# Designing a minibinder against a cupin domain protein

The surface this binder covers is a pocket among the target's β-strands, lined with aromatic and aliphatic side chains and bordered by loops. The target is a cupin domain-containing protein from Pseudomonadota. The binder has 71 residues, and in the starting design its helices rest on the loops while its C-terminal tail reaches into the pocket.

Target sequence: MDPSCRMPRLVISGFGEHRRSMIAFDAPISSYKDYPEFQGLRVSDIWKATSLPTSLDVPVAANTHTVAPNIDAGLTGFNVRYIMFPPRSEYELHTTPTIDFIIITSGQIVAVMEDGEVVLKEGDIFIQRSTPHGWRNQKEQPCSMVLFITGAT

Starting binder: SRFRLFPYFDYRNASKATKLMIILYFKSQGLNDEEILEALSEELSEEEKEELKALLKEAEEKGFDPDLFWF

Backbone model:
Amino acid sequence: MDPSCRMPRLVISGFGEHRRSMIAFDAPISSYKDYPEFQGLRVSDIWKATSLPTSLDVPVAANTHTVAPNIDAGLTGFNVRYIMFPPRSEYELHTTPTIDFIIITSGQIVAVMEDGEVVLKEGDIFIQRSTPHGWRNQKEQPCSMVLFITGAT
Amino acid sequence: SRFRLFPYFDYRNASKATKLMIILYFKSQGLNDEEILEALSEELSEEEKEELKALLKEAEEKGFDPDLFWF
């Protein structure tokens, strides 16, 4: 991923003294990884939990609050993820045991199905329902998205 | 089925990146390296098995999160 790519602002509410509501965190996302092995895919796990309803007894500063210890147990939890797809990147069809609620935040991407494909643009909403799918960024600009990911049966 | 949606991974003919994604998929299903090696090795040559062992080692050394596959 191009080092000049900017990360979005992350703002998290919390409780301060006497349990009054406050802004507990306000900064650009800095806890991300770039994966050269995956064409430079950038991934930031913003929030992870092992259960619904989730526990809020964890400190806000912990970027990974709880990770489901195994994927099968992860059917009871969720991940909130920010992904940036590099220009001209392509990811083959794969399947996850999840339902993913996705909002495109910048650029565009092709969501590839077994039968057909669709171009998703900034502001579009995509719901990945445990179907085989792939991704193709046909542009010279990155595509970014926010995902809410939880287990599905 | 625990593995019902794996028909599009032809490990032998996959790129290195896709081979790593297949490994991460099995890790996300709770398999350890020995189980992954056994699951994939049945149709592999000895050279392909050594490559698979090297990829499993690479994934562990780089600390790839199995949840990385979720995208």
């Amino acid at each position: 991923m191009d080092p000049s790519c900017r990360m979005p602002r992350l703002v998290i509410s919390g409780f301060g003294e006497h349990r009054r509501s406050m802004i507990a965190f306000d900064a650009p996302i800095s806890s991300y990884k770039d994966y050269p092995e995956f064409q430079g895919l950038r991934v930031s796990d913003i929030w992870k939990a092992t259960s619904l309803p989730t526990s809020l007894d964890v400190p806000v500063a912990a970027n990974t609050h709880t990770v489901a210890p195994n994927i099968d147990a992860g059917l009871t939890g969720f991940n909130v993820r920010y992904i940036m797809f590099p220009p001209r990147s392509e990811y083959e069809l794969h399947t996850t045991p999840t339902i993913d609620f996705i909002i495109i935040t910048s650029g565009q991407i092709v969501a590839v199905m077994e039968d057909g494909e669709v171009v998703l643009k900034e502001g579009d909403i995509f719901i990945q329902r445990s179907t085989p799918h792939g991704w193709r960024n046909q542009k010279e600009q990155p595509c970014s998205m926010v995902l809410f990911i939880t287990g599905a049966t | 089925s625990r593995f019902r949606l794996f028909p599009y991974f032809d490990y032998r003919n996959a790129s290195k990146a896709t081979k790593l994604m297949i490994i991460l998929y099995f890790k996300s299903q709770g398999l350890n390296d020995e189980e992954i090696l056994e699951a994939l090795s049945e149709e592999l040559s000895e050279e392909e098995k050594e490559e698979l062992k090297a990829l499993l080692k690479e994934a562990e050394e780089k600390g790839f999160d199995p949840d990385l596959f979720w995208f």

All structures and outcomes here are computed, and none has been checked by experiment. Substitutions are always in the binder, and each mutant is built on and compared with the best design so far.

## 1. Proline 7 to arginine and alanine 17 to serine

Pro7, in helix 1, has no lasting contact with the target, while Ala17, in helix 2, lies against the target's Phe38. The double mutant is predicted to outperform the starting design, and both substitutions are kept.

Arg7 also finds no steady partner, Ser17 stays on Phe38, and the binder's Trp70 picks up the target's Leu75. These small shifts do not show which substitution helps.

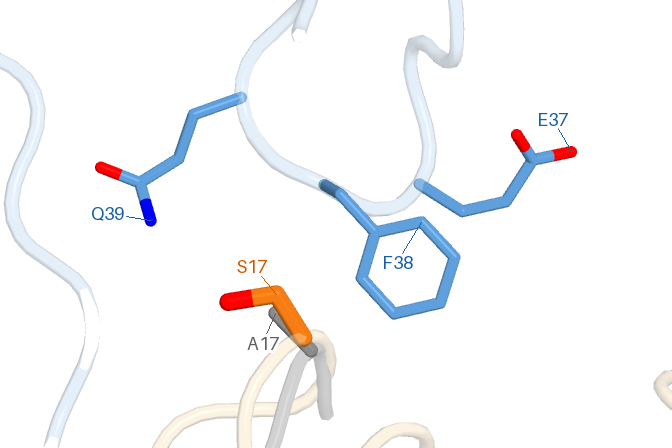
Alanine 17 to serine beside the target's Glu37, Phe38 and Gln39, with the old side chain gray, the new one orange and target residues blue. Each close-up shows one of several predicted models, with close polar atoms joined by dashes; the discussion ignores those that don't recur across predictions.

## 2. Leucine 5 to valine and tyrosine 8 to glycine

In helix 1, Leu5 touches the target's Thr95, and Tyr8 rests on its Glu114 and Pro132. Predicted affinity after these substitutions stands far below that of the best design so far, and both are dropped.

The mutant cannot be placed reliably on the target. Glycine removes an aromatic ring and, like valine, tends to weaken helices, so either substitution could contribute.

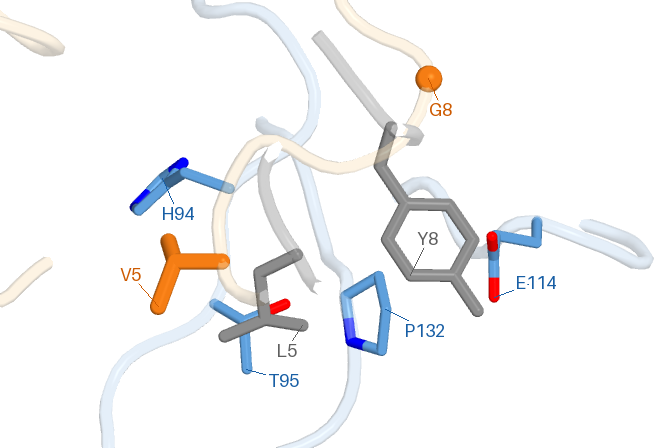
Leucine 5 to valine and tyrosine 8 to glycine, with the target's His94, Thr95, Glu114 and Pro132.

## 3. Tryptophan 70 to isoleucine

Trp70, in the tail, spreads over the target's Leu75, Thr96, Pro97 and Thr98, and its backbone hydrogen-bonds to the target's Arg81. Following the substitution, modelled binding is reduced, so tryptophan stays.

No dependable binding mode emerges. Isoleucine is hydrophobic too, but probably cannot cover the area that the flat indole ring does.

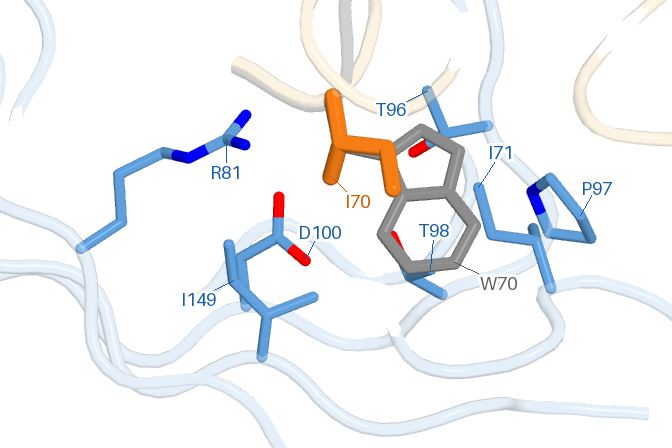
Tryptophan 70 to isoleucine, with target residues including Arg81, Thr96, Pro97 and Thr98.

## 4. Leucine 68 to tyrosine

Consider Leu68, a tail residue that nestles against the target's Tyr35 and Phe38 and bonds to its Arg81 through the backbone. With tyrosine here, predicted affinity is sharply lowered, and leucine is retained.

The position of the binder becomes uncertain. A long, rigid ring with a polar tip may not fit the space that leucine fills.

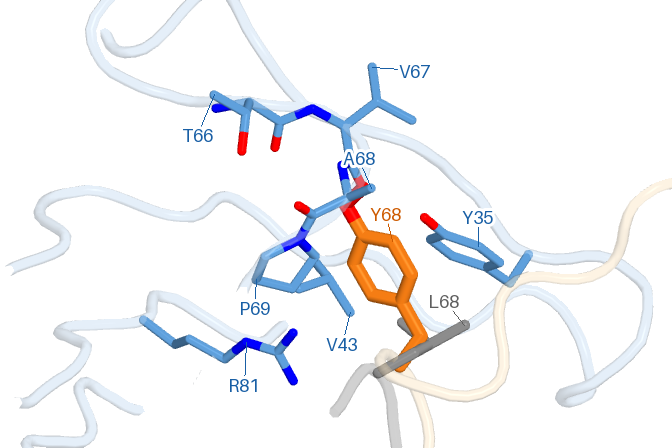
Leucine 68 to tyrosine, with target residues including Tyr35, Val43 and Arg81.

## 5. Aspartate 67 to histidine

Asp67, in the tail, forms salt bridges with the target's Lys48 and Arg81 but also lies near the target's negatively charged Asp72. The predicted effect of histidine is that binding gets stronger, and this mutant becomes the best design so far.

His67 gives up the salt bridges and keeps the backbone hydrogen bond to Arg81. The binder's Ser17 now bonds to the backbone of the target's Glu37, while the binder's Phe71 loses touch with the target's Tyr91. Relief from the repulsion with Asp72 may outweigh the lost salt bridges, which often add little when exposed to water.

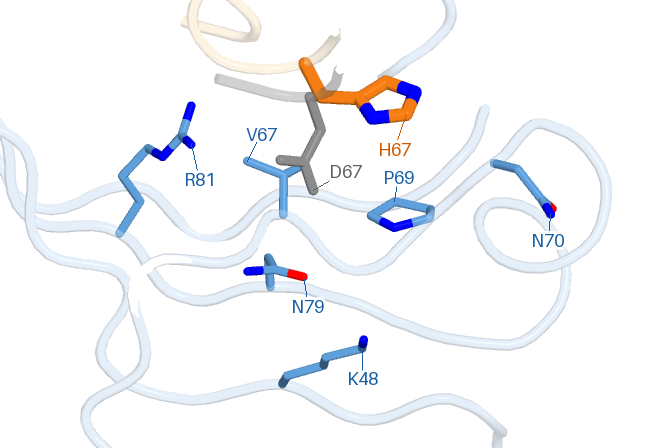
Aspartate 67 to histidine, with target residues including Lys48, Asn79 and Arg81.

## 6. Leucine 24 to methionine

Leu24, in helix 2, presses against the target's Phe38. The methionine mutant is predicted to underperform the best design so far by a wide margin and is set aside.

Met24 makes no lasting contact, although the binder's Phe71 regains the target's Tyr91. Leucine's compact, branched shape probably holds against the Phe38 ring better than a flexible chain does.

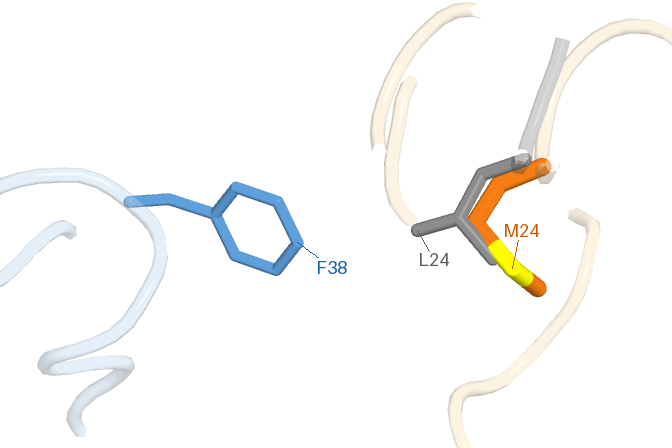
Leucine 24 to methionine beside the target's Phe38.

## 7. Leucine 5 to alanine

Leu5 now leans on the target's His94. Computed affinity with alanine stands about level with that of the best design so far, which remains unchanged.

Ala5 does not reach the target. The binder's Tyr8 gains the target's Thr95, and the binder's Lys62 stops packing against the target's Glu37. Leu5 appears dispensable, which casts more suspicion on the loss of Tyr8 in mutant 2, though valine is not tested alone.

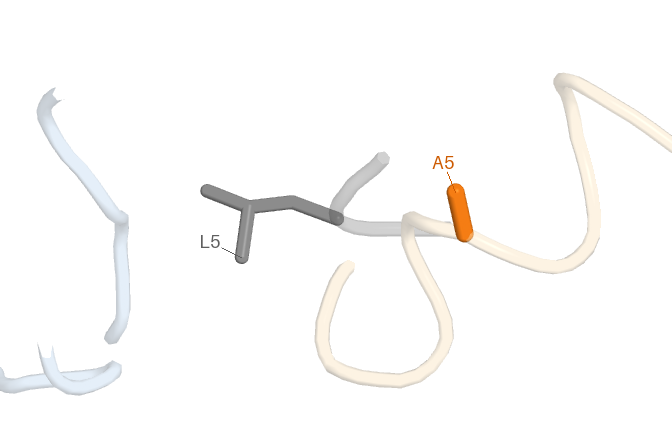
Leucine 5 to alanine, with the old binder laid onto the new pose and no target residue close enough to draw.

## 8. Histidine 67 to tyrosine

His67 holds the target's Arg81 through its backbone. Following the change to tyrosine, predicted binding is essentially unaltered, and histidine stays.

Tyr67 keeps that bond and adds contact with the target's Ile71 and Ala73, to no clear benefit. Both rings avoid a negative charge near Asp72, which may matter more than the extra packing.

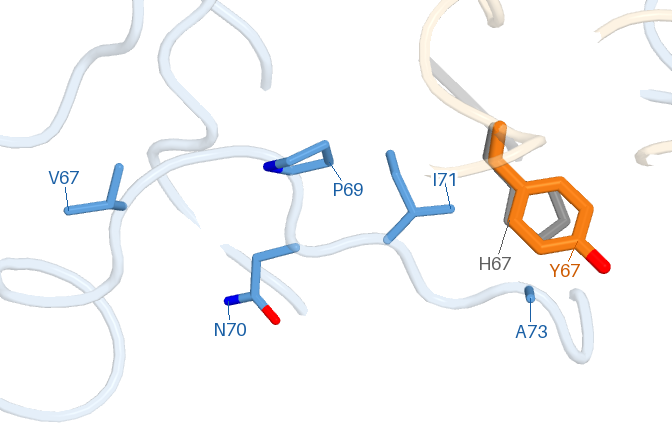
Histidine 67 to tyrosine, with target residues including Ile71 and Ala73.

## 9. Leucine 5 to glutamine

Consider Leu5 on the target's His94 again, this time replaced by a polar residue. Expected affinity is neither appreciably raised nor lowered, and the substitution is not adopted.

Gln5 only grazes the target's Thr95. Tolerance of both alanine and glutamine suggests a position at the edge of the interface.

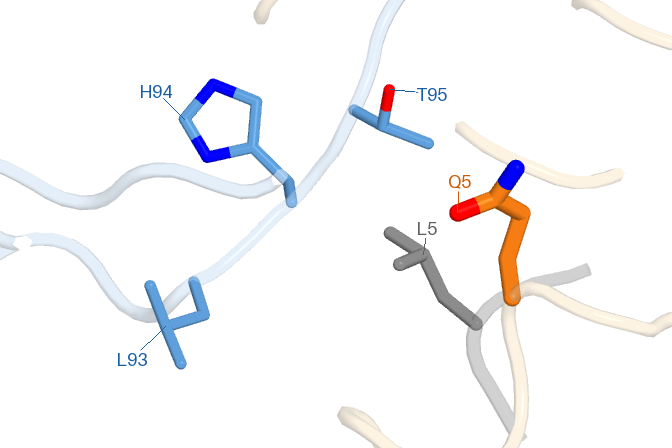
Leucine 5 to glutamine near the target's Leu93, His94 and Thr95.

## 10. Tyrosine 25 to valine

Tyr25, in helix 2, just brushes the target's Thr95. The expected effect of valine is that binding gets stronger, and the substitution is carried forward.

Val25 sits against the target's His94. The smaller side chain may let the helix settle onto this loop, where the bulky ring made little useful contact.

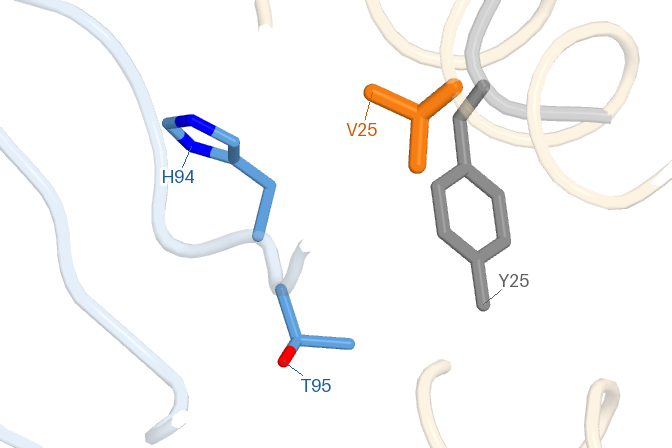
Tyrosine 25 to valine beside the target's His94 and Thr95.

## 11. Leucine 5 to alanine with Val25 in place

In this background, Leu5 has no persistent contact with the target. The alanine mutant is predicted to roughly match the best design so far and is not kept.

Ala5 makes no contact either, and the binder's Lys62 again stops packing against the target's Glu37. Position 5 still seems to contribute little.

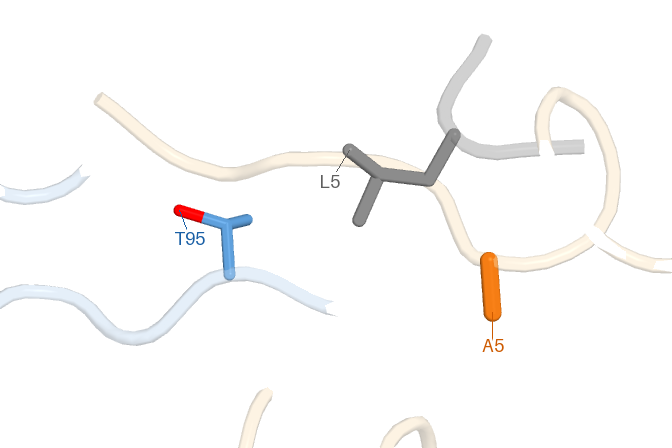
Leucine 5 to alanine near the target's Thr95.

## 12. Leucine 24 to aspartate

Leu24 still rests on the target's Phe38. Predicted affinity with aspartate stands far below that of the best design so far, so leucine remains.

The modelling yields no trustworthy complex. A short, charged side chain is a poor partner for a phenyl ring. Together with the methionine mutant, this suggests that the position needs both hydrophobicity and a particular shape.

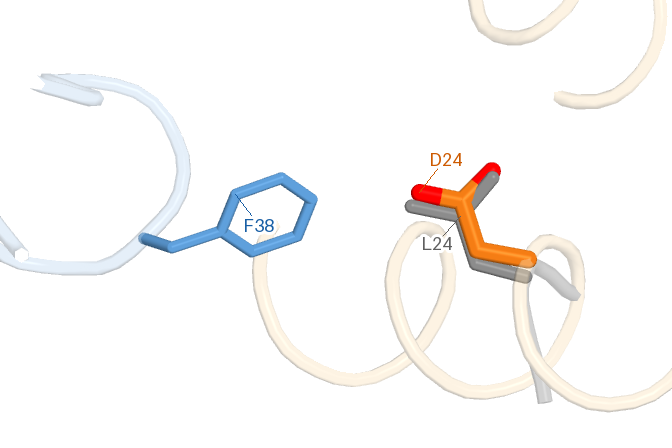
Leucine 24 to aspartate beside the target's Phe38, with the mutant laid onto the earlier design's pose.

## 13. Serine 28 to leucine

Ser28, in helix 2, has no regular partner on the target. Following the change to leucine, modelled binding is greatly reduced, and serine is kept.

Leu28 skims the target's Thr95 and Thr96. In the tail, Phe69 loses the target's Tyr91, while Phe71 gains both Tyr91 and the target's His94. The added bulk may disturb how the tail sits, but the contacts do not explain so large a drop.

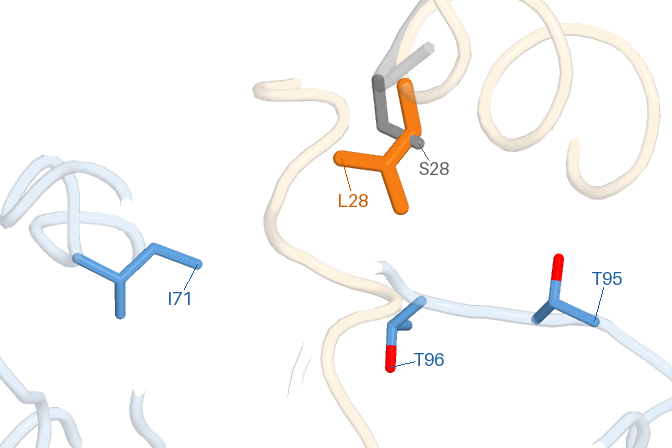
Serine 28 to leucine near the target's Ile71, Thr95 and Thr96.

## 14. Asparagine 13 to lysine and glutamine 29 to tyrosine

Consider Asn13, a loop residue with no steady target contact, and Gln29, which lightly touches the target's Thr95 from helix 2. With both replaced, predicted affinity is about the same, and neither substitution is kept.

Lys13 remains unengaged. Tyr29 lies along the target's Thr95, Thr96 and Pro97, hydrogen-bonding to Thr95 and to the backbone of Thr96. These contacts may merely repay the cost of displacing water, or Lys13 may offset them.

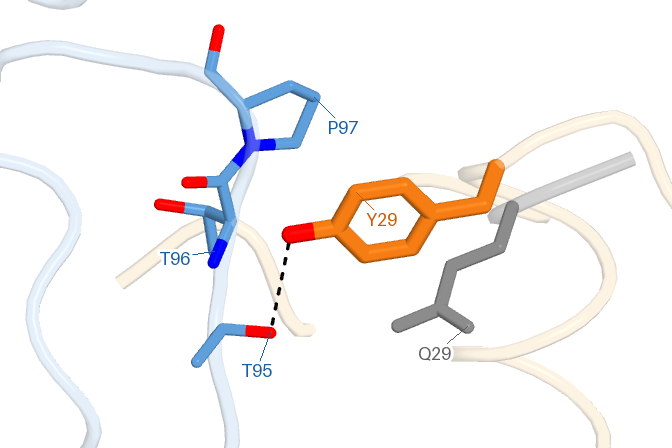
Glutamine 29 to tyrosine beside the target's Thr95, Thr96 and Pro97.

## 15. Lysine 62 to tyrosine and phenylalanine 64 to leucine

Lys62, in helix 4, forms a salt bridge with the target's Glu37, and Phe64, just past the helix, covers the target's Tyr35, Glu37 and Phe38. The predicted effect of this pair is that binding gets much weaker, and both substitutions are discarded.

Tyr62 loses hold of the target and Leu64 retains only Phe38, although the binder's Tyr8 gains the target's Thr95. A looser grip around Glu37 is a plausible cause, but the two substitutions cannot be separated.

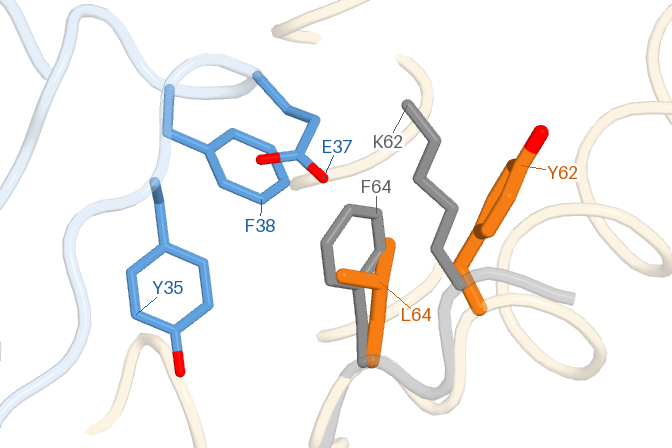
Lysine 62 to tyrosine and phenylalanine 64 to leucine, with the target's Tyr35, Glu37 and Phe38.

## 16. Phenylalanine 69 to tyrosine

Phe69, in the tail, contacts the target's Phe38 and Tyr91 and bonds to its His94 through the backbone. The tyrosine mutant is predicted to underperform the best design so far, so phenylalanine stays.

Tyr69 keeps these contacts and also packs against His94. Among other shifts, the binder's Met21 loses the target's Glu92, and the binder's Glu58 comes near the like-charged Glu37 of the target. The hydroxyl may be costly to bury, though the contacts give no clear answer.

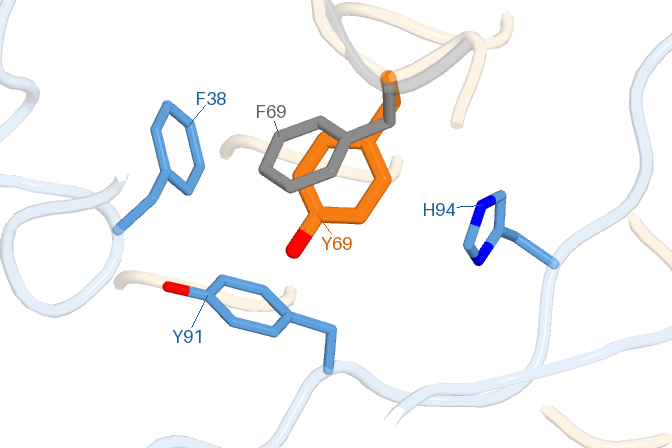
Phenylalanine 69 to tyrosine among the target's Phe38, Tyr91 and His94.

## 17. Serine 28 to valine and phenylalanine 71 to asparagine

Ser28 has no steady target contact. The terminal Phe71 fills the pocket formed by the target's Leu41, Ile83, Phe85 and Trp135, and its backbone bonds to the target's His94, His133 and Trp135. Computed affinity after both substitutions stands far below that of the best design so far, and neither is retained.

No convincing bound arrangement is found. Asparagine would leave the hydrophobic pocket poorly filled, but added bulk at position 28 is also unfavorable in mutant 13, so both may contribute.

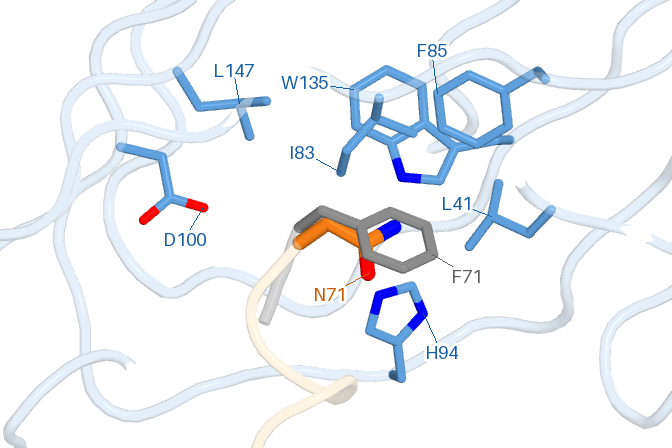
Phenylalanine 71 to asparagine, with target residues including Leu41, Ile83, Phe85 and Trp135.

## 18. Phenylalanine 71 to tyrosine

Here the pocket residue Phe71, next to the target's Leu41, Ile83, Phe85 and Trp135, is changed alone. Following the addition of a hydroxyl, predicted binding is greatly reduced, and phenylalanine is kept.

Tyr71 still occupies the pocket and adds packing against the target's Tyr91 and His94, but loses the backbone bond to Trp135. The binder's Phe69 loses Tyr91, and new contacts elsewhere do not compensate. The pocket probably has little tolerance for a polar group or a longer side chain.

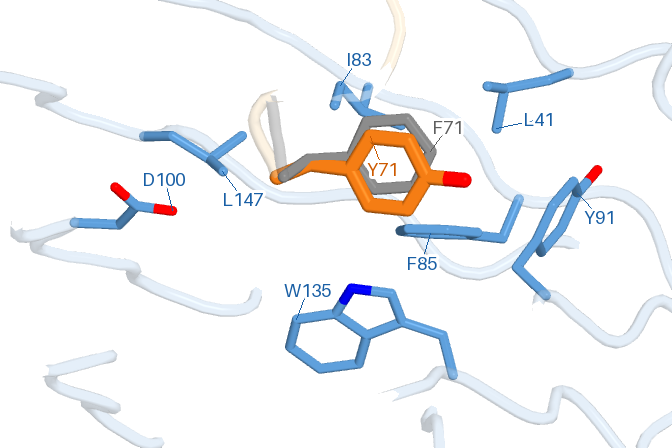
Phenylalanine 71 to tyrosine, with target residues including Leu41, Ile83, Phe85, Tyr91 and Trp135.

## 19. Leucine 68 to tyrosine with His67 and Val25 in place

Consider Leu68 once more, now touching the target's Val43 as well as Tyr35 and Phe38, with its backbone still bonded to Arg81. Tyrosine lowers the predicted affinity steeply and is not adopted.

As in mutant 4, the binder has no well-defined placement. The repeat suggests that the site itself is too tight for tyrosine.

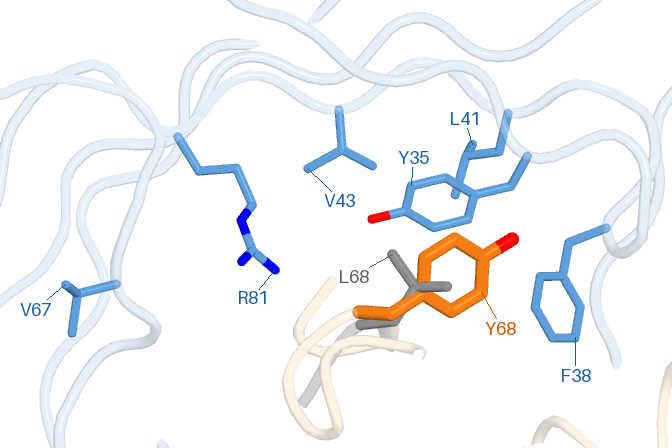
Leucine 68 to tyrosine, with target residues including Tyr35, Phe38, Val43 and Arg81.

## The final design

The best design overall is mutant 10, which carries Arg7, Ser17, Val25 and His67. It is predicted to bind far better than the starting design, and its interface is modelled with confidence. In this complex, Arg7 forms a salt bridge with the target's Glu114.

Final binder: SRFRLFRYFDYRNASKSTKLMIILVFKSQGLNDEEILEALSEELSEEEKEELKALLKEAEEKGFDPHLFWF

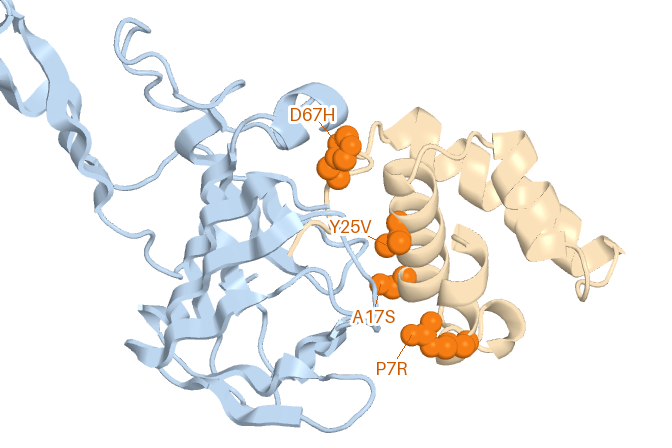
The final complex, with the target pale blue, the binder pale orange and the side chains that differ from the start as orange spheres.

## What this target wants from a binder

The predictions favor a closely fitted hydrophobic tail. The binder's Phe71 fills the pocket, Trp70 covers the target's Thr96 to Thr98, Phe69 meets its Phe38 and Tyr91, and Leu68 fits against its Tyr35, Phe38 and Val43. The tail's backbone supplies hydrogen bonds to the target's Arg81, His94, His133 and Trp135.

Around the tail, they favor leucine at binder position 24 against the target's Phe38, a compact valine at 25 against its His94, a small serine at 28, and histidine or tyrosine over aspartate at 67. The binder's Tyr8, Lys62 and Phe64 look worth keeping, although each is changed only as part of a pair. Position 5 accepts leucine, alanine or glutamine.

The changes to avoid, by these predictions, are tyrosine at 68, 69 or 71, isoleucine in place of Trp70, methionine or aspartate at 24, and bulk at 28. Extra contacts alone are a poor guide, since several mutants gain them with no improvement in predicted binding.